A phenylalanine on a loop near the N terminus marked one end of the site on the target, an acyl dehydratase from Mesotoga. In the starting antibody Fv, the heavy chain gathered around this ring, while the light chain lay across neighbouring strands and another loop.

Target sequence: MKFEDFFVGQSFSTRRKITAEMVDSFANLTGDRNPVHTDEEFARKSRFGRRIAHGMLSVGIISAILGNEFPGPGSIYMKQEVRFLKPIFLEEEVLITIEILEIKVEKKRLSVRTTVEKNNGEMAVDGEALLLFEGE

Starting Fv: VH: QVQLQQSGPELVKPGASVKMSCKASGYTFTDYLIGWVKQRTGQGLEWIGEIYPGKGVAYYNEKFKDKATLTADKSSNTAYMQLSSLTSEDSAVYFCARKDRELGYAMGYWGQGTTVTVSS VL: DIELTQSPASLSASVGETVTITCRASGNVFTHLAWYQQKQGKSPQLLVYKASNLADGVPSRFSGSGSGTQYSLKINSLQPEDFGSYYCQHLVTQPQYTFGGGTKLEIK

Here is the predicted structure of the unmutated complex.
């Protein structure tokens, strides 16, 4: 992807399933073992009723999409704002969308909206990233 | 106020190419994607692809990537579709439509269609 | 690729009846689904976007619903101008914004 090929309103969407294995691996990797994520019985008694994914796992997945797919290789994360609006349950499929909000040509920067939608269209994660694009 | 005016009917021979137009008015042409849709007589709608007129960037349904070429001319507010290597399967009505981000990228405004007839 | 299956393919109904048309997706479309009406010899017109939002000027007797892989268009108190063809379309993943096969609604 060349920087000059990007345009405001350009978007990319991809589906991801949030698995128990991903959540357990994230807990082990980061040390975030809050029992709402890791303990089935604790989560069942919680306000959520089931185990939920770490909010930050979703941001990690967004980061991977930004770097691997859209805008793709050459993307350098400068800033990420995020709101966690709804829980994401284990084994839930979500839709992740990246949308270009603004292009700053002289600095080769992109502002992008980063969202995670649940099956019913509810927004689970809504955020905005600022990227430097050093790709082609 | 938003209008998409498509070019008139085309009668063409097998193996030839045809280029049709979709002239936009009543809005800023470069702010919206233009989608293209095929409909054969008595058949349903098929998605061909879309173009961003500001940069001329187009995305194609895999089925049509070797059949259709989408372009745009900002100075005339006109989007174009060229169909190549025509066969009887290409005989259809072709629509252009404006996609609106606020409508979830659904097509809120449609051209009247261009009829292409491929005769042997 | 996500395929959309509309049911029924054709439907006969009388003025004043309530009808429901369904659209089943082969994969999750996350409410990124539109409905179009096409009268014979005319261009399609947008009825519903994002599964349940009525486009401007669309009568309130139309309603869309659904999530995941199952979606419906309901027409309450069918009027003479409602006869025609109806298409669903998903808008989830570029570049394959496929349409359903259509439902032809005819007067009984």

All structures and binding outcomes here were computed, not measured. Binder residues carry H: (heavy) or L: (light), and target residues have no prefix. Numbering is sequential along each chain, with no antibody scheme applied. Each step was made on the parent sequence, meaning the best design up to that point.

Step 1 combined L:N28G and L:F30V, and the variant was predicted to perform far worse than the parent sequence. L:N28 had hydrogen-bonded to N119, and the L:F30 ring in CDR-L1 had rested against R15, E93, V94, L95, K118 and N119. The variant could not be placed reliably on the target. The smaller residues probably gave up too much contact, though their effects were not separated.

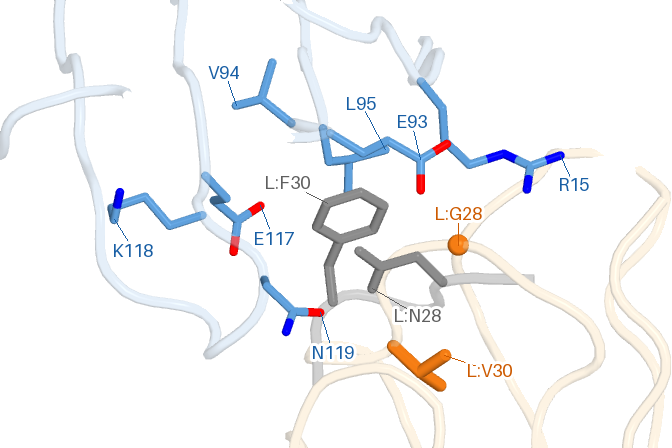
L:F30V and L:N28G laid onto the parent pose near R15, L95 and N119, with old side chains gray, new ones orange and target residues blue. Here and below, any dashes link polar atoms that lie close in one sampled model; the text goes by what most predictions agree on, which may be fewer bonds.

Step 2 made H:R101S and L:V92A, and the complex was expected to form far less readily. H:R101 in CDR-H3 had made a salt bridge with E99, and L:V92 in CDR-L3 had leaned on L95. No dependable binding mode emerged, plausibly because serine cannot pair charges and alanine covers less of a leucine.

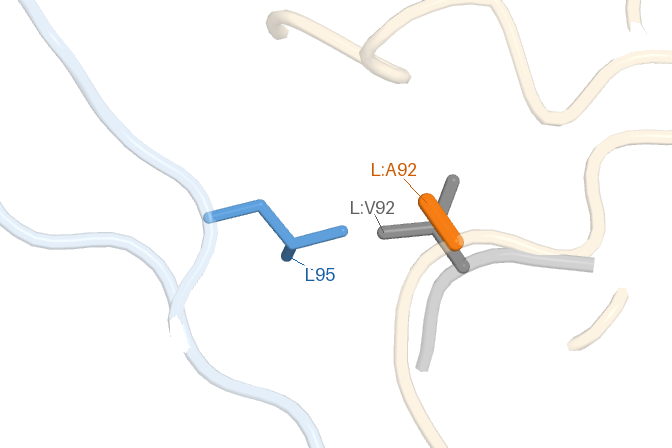
L:V92A beside L95.

Step 3 introduced H:Y105E, which behaved in the model as a much improved binder. The CDR-H3 tyrosine had hydrogen-bonded to E99 and the G9 backbone, whereas glutamate held no lasting contact. H:R101 shifted its packing from E99 to G9. Removing the bulky ring may have let the loop settle differently, but the contacts alone did not explain the gain. The substitution was carried forward.

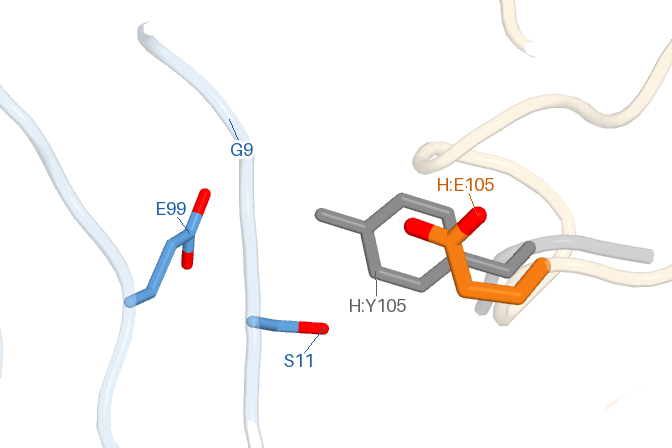
H:Y105E with G9, S11 and E99.

In step 4, carrying H:V57H and L:T93V, the modelled complex appeared far less stable than that of the parent sequence. Histidine kept the valine's contact with D5 and added hydrogen bonds to its side chain and backbone. In CDR-L3, however, L:T93 had packed against F12 and hydrogen-bonded with S13, while L:V93 only grazed R15. Losing the hold on that strand probably outweighed the new bonds.

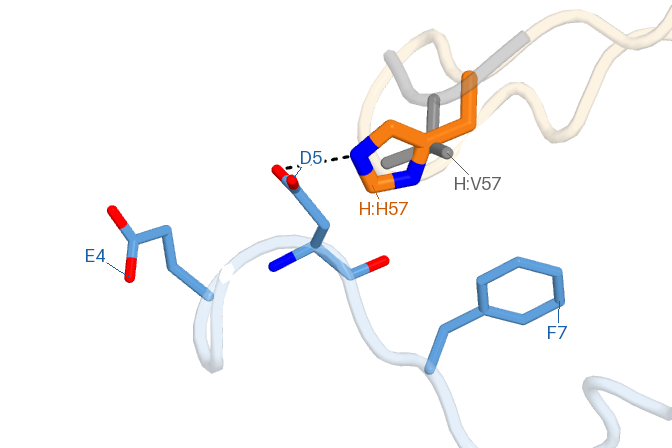
H:V57H with E4, D5 and F7.

Step 5 paired L:T93H with L:Q94P, and predicted performance fell far below that of the parent sequence. Histidine still met F12 but lost the hydrogen bonds to S13. L:Q94 had lain along F12, S13 and T14, bonding backbone to backbone with S13, whereas proline only brushed the strand. Proline has no amide hydrogen and restricts the backbone, which may have spoiled this pairing. The L:G68 bond to N119 and the L:V92 contact with L95 also disappeared.

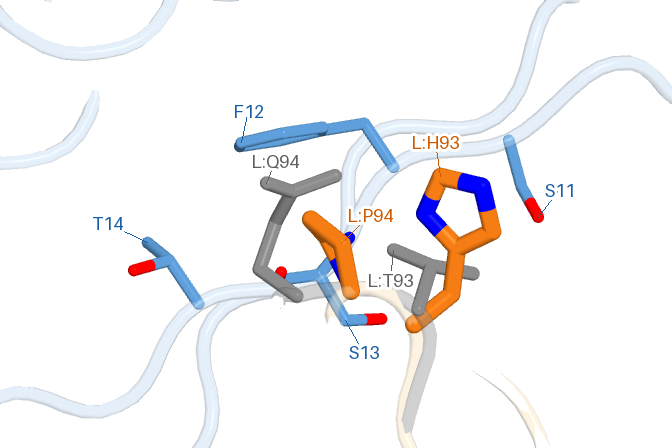
L:T93H and L:Q94P beside F12, S13 and T14.

With H:Y52F and H:A58T in step 6, the complex was predicted to form more readily. In CDR-H2, either ring at H:52 sat against F7, so the hydroxyl seemed dispensable at this nonpolar contact. Neither residue at H:58 engaged the target steadily. The contacts did not reveal which substitution helped, and both entered the parent sequence.

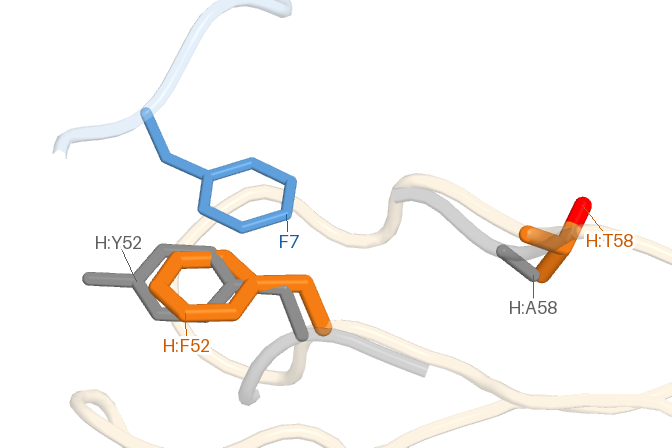
H:Y52F and H:A58T with F7.

Step 7 made H:Y59L and H:E105K, giving an improved binder in the prediction. Leucine gave up the tyrosine's hydrogen bond to Q10 and found no steady partner. Lysine, like the glutamate before it, only skimmed S11. Elsewhere, L:Q94 gained a hydrogen bond to the S13 backbone, so the benefit may have been indirect. Both substitutions were kept.

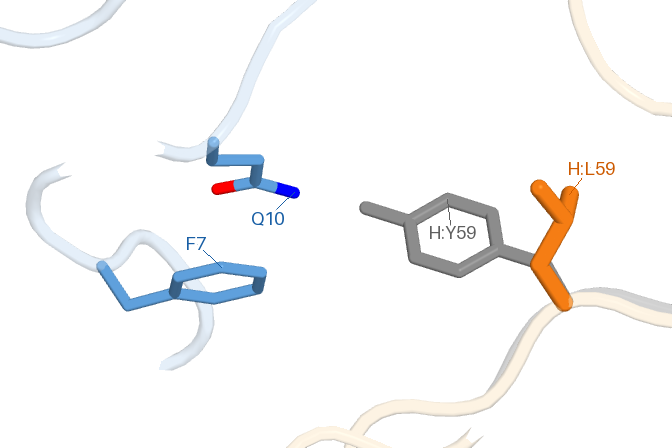
H:Y59L with F7 and Q10.

Step 8 tested L:F30I alone, and the computed complex appeared far less stable. Isoleucine retained V94, L95 and N119 but no longer reached R15, E93 or K118. L:N28 gained hydrogen bonds to R15 and N119, and L:K50 formed a salt bridge with E117, but framework residues L:S67 and L:G68 lost their hold on N120 and N119. A branched aliphatic side chain apparently could not cover this broad patch as the flat ring had.

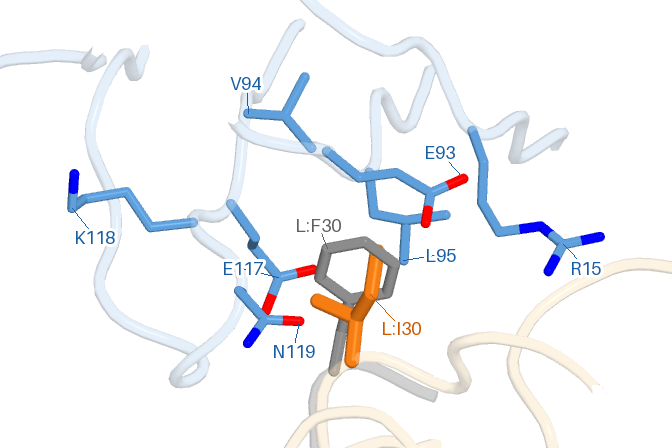
L:F30I among R15, E93, V94, L95, K118 and N119.

Step 9 combined the reversion H:F52Y with L:F30V, and was predicted to perform far worse than the parent sequence. The parent's rings had covered F7 and the patch around V94 and L95, respectively; the variant had no trustworthy placement. Tyrosine at H:52 had met F7 in earlier designs, so the small valine was the likelier cause.

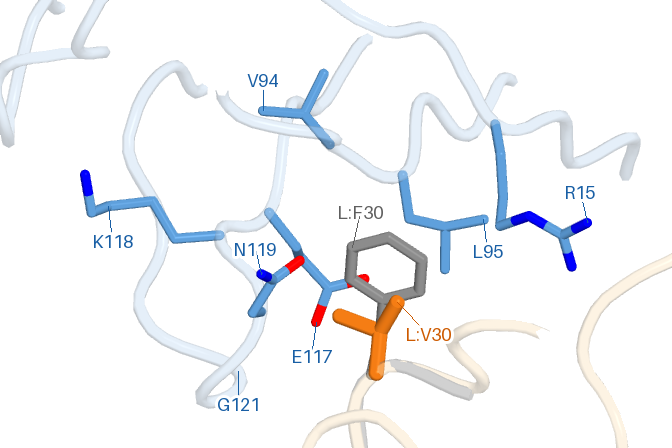
L:F30V with R15, V94, L95 and N119.

After L:F30L and L:T93H in step 10, the complex was expected to form far less readily. The substitutions replaced the ring over V94 and L95 and the threonine against S13, and the resulting structure was too uncertain to assign contacts. Leucine is hydrophobic but lacks an aromatic face, which may have mattered, although the histidine could also have contributed.

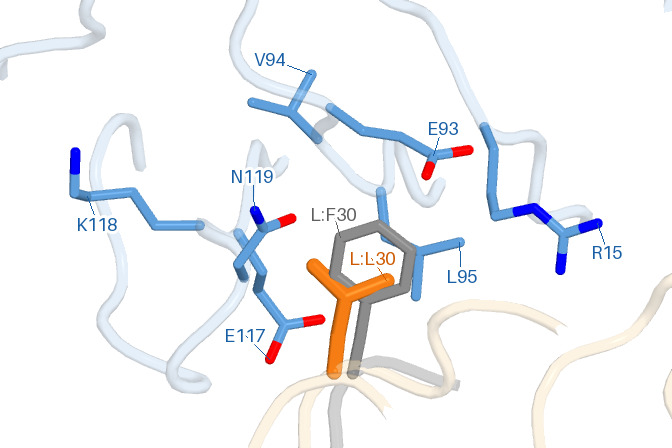
L:F30L with R15, V94, L95 and K118.

Step 11 made L:Q94Y, which behaved as a compromised binder in the model. Glutamine had rested on F12 and hydrogen-bonded to the S13 backbone, while tyrosine kept no persistent contact. A flexible amide probably suited the polar backbone of this strand better than a large, rigid ring.

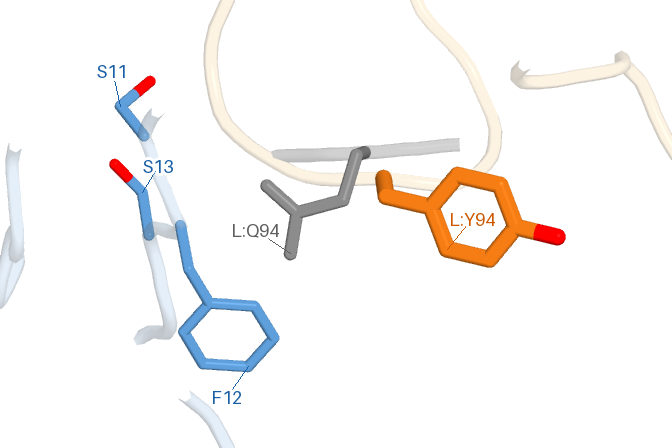
L:Q94Y beside S11, F12 and S13.

In step 12, with H:L33Y and H:F52S, the predicted complex looked far less stable than the parent's. Tyrosine in CDR-H1 packed against F7, which leucine had only grazed, and both H:S52 and H:K55 also met that ring. However, H:K55 lost its bond to the F6 backbone, L:N28 its packing on N119 and L:Q94 its packing on F12. New links from L:K50 to E117 and from L:Q94 to the S11 backbone did not compensate. An aromatic at H:33 seemed a poor replacement for one at H:52.

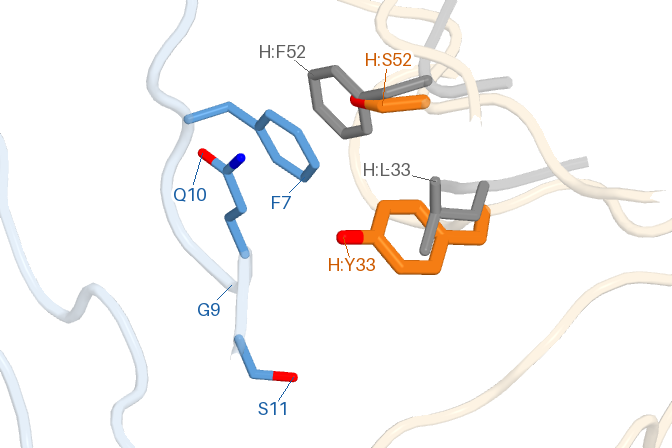
H:L33Y and H:F52S with F7, G9 and Q10.

Step 13 introduced H:V57K and L:Q94F, and the variant was computed to perform far worse than the parent sequence. At H:57, lysine kept F7 but exchanged D5 for M1. Phenylalanine at L:94 lost the contacts with F12 and S13, as tyrosine had. That loss likely explained part of the decline, and the lysine may have added to it.

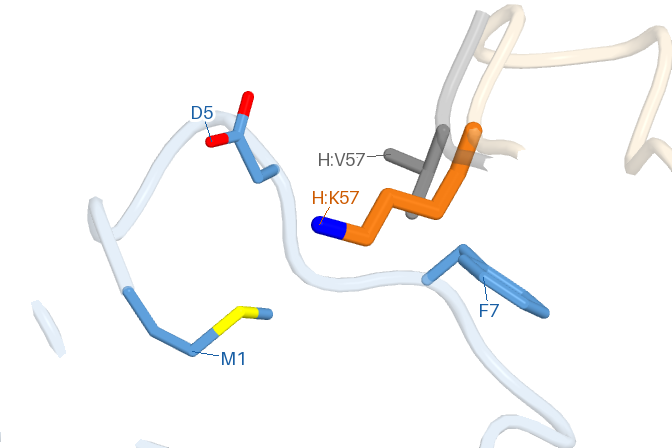
H:V57K with M1, D5 and F7.

With L:G27W and L:T93Q in step 14, the complex was predicted to form far less readily. Tryptophan lay against R15, which glycine had scarcely reached, while the contact from L:93 moved from S13 to F12. L:N28 traded packing on N119 for a hydrogen bond, and L:K50 paired with E117. The longer glutamine may have fitted the strand poorly, or the indole may have displaced CDR-L1.

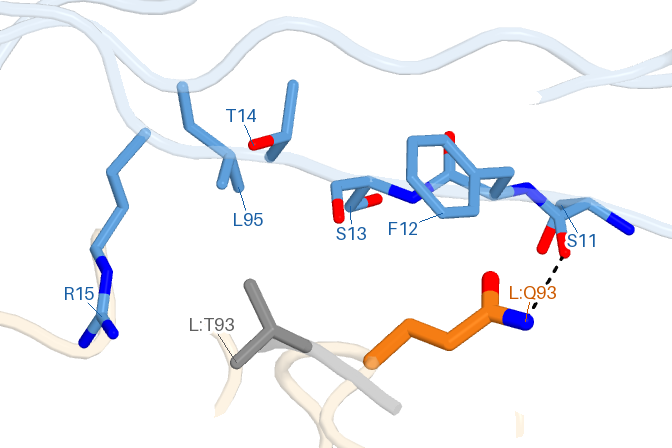
L:T93Q with F12, S13 and R15.

Step 15 made L:T31V, which was modelled as a binder about equivalent to the parent sequence. Threonine and the similarly shaped valine both sat against N120, suggesting that the hydroxyl contributed little. The substitution was not kept.

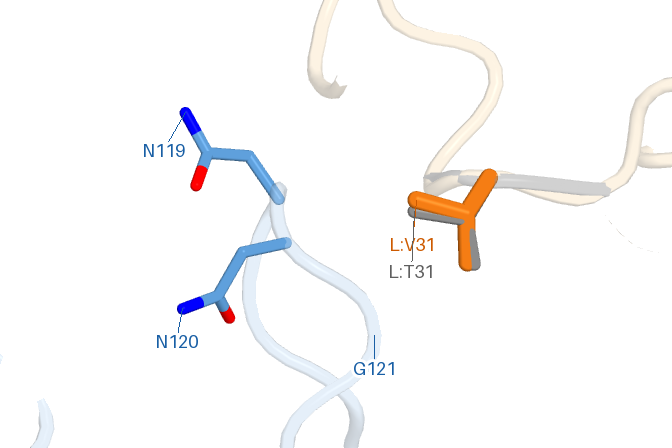
L:T31V beside N119, N120 and G121.

The best design overall came from step 7 and differed from the start by H:Y52F, H:A58T, H:Y59L and H:Y105K. It was predicted to bind far better than the starting Fv, with a confidently modelled interface.

Final Fv: VH: QVQLQQSGPELVKPGASVKMSCKASGYTFTDYLIGWVKQRTGQGLEWIGEIFPGKGVTLYNEKFKDKATLTADKSSNTAYMQLSSLTSEDSAVYFCARKDRELGKAMGYWGQGTTVTVSS VL: DIELTQSPASLSASVGETVTITCRASGNVFTHLAWYQQKQGKSPQLLVYKASNLADGVPSRFSGSGSGTQYSLKINSLQPEDFGSYYCQHLVTQPQYTFGGGTKLEIK

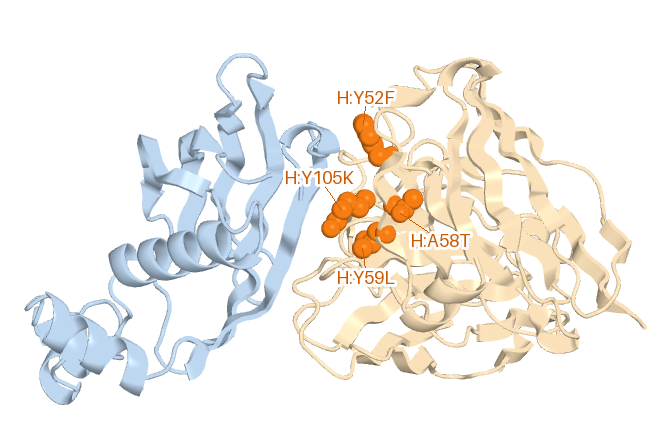
The whole final complex, with the target pale blue, the binder pale orange and side chains that differ from the start as orange spheres.

Overall, the predictions favored phenylalanine at L:30, spread over R15, E93 to L95, K118 and N119. Along the F12 and S13 strand they favored polar residues: glutamine at L:94 and, on the evidence of paired substitutions only, threonine at L:93. Around F7, the preferred design had an aromatic ring at H:52, a compact valine at H:57 and H:K55 bonded to the E4 and F6 backbone. It also retained the H:R101 salt bridge to E99, L:V92 against L95 and the L:H32 hydrogen bond to E117, none of them tested alone. L:31 accepted threonine or valine, and the better designs did without tyrosine at H:105 and H:59. The predictions argued against aliphatic residues at L:30, aromatics or proline at L:94, and new peripheral contacts made alongside a loosened hold on S13.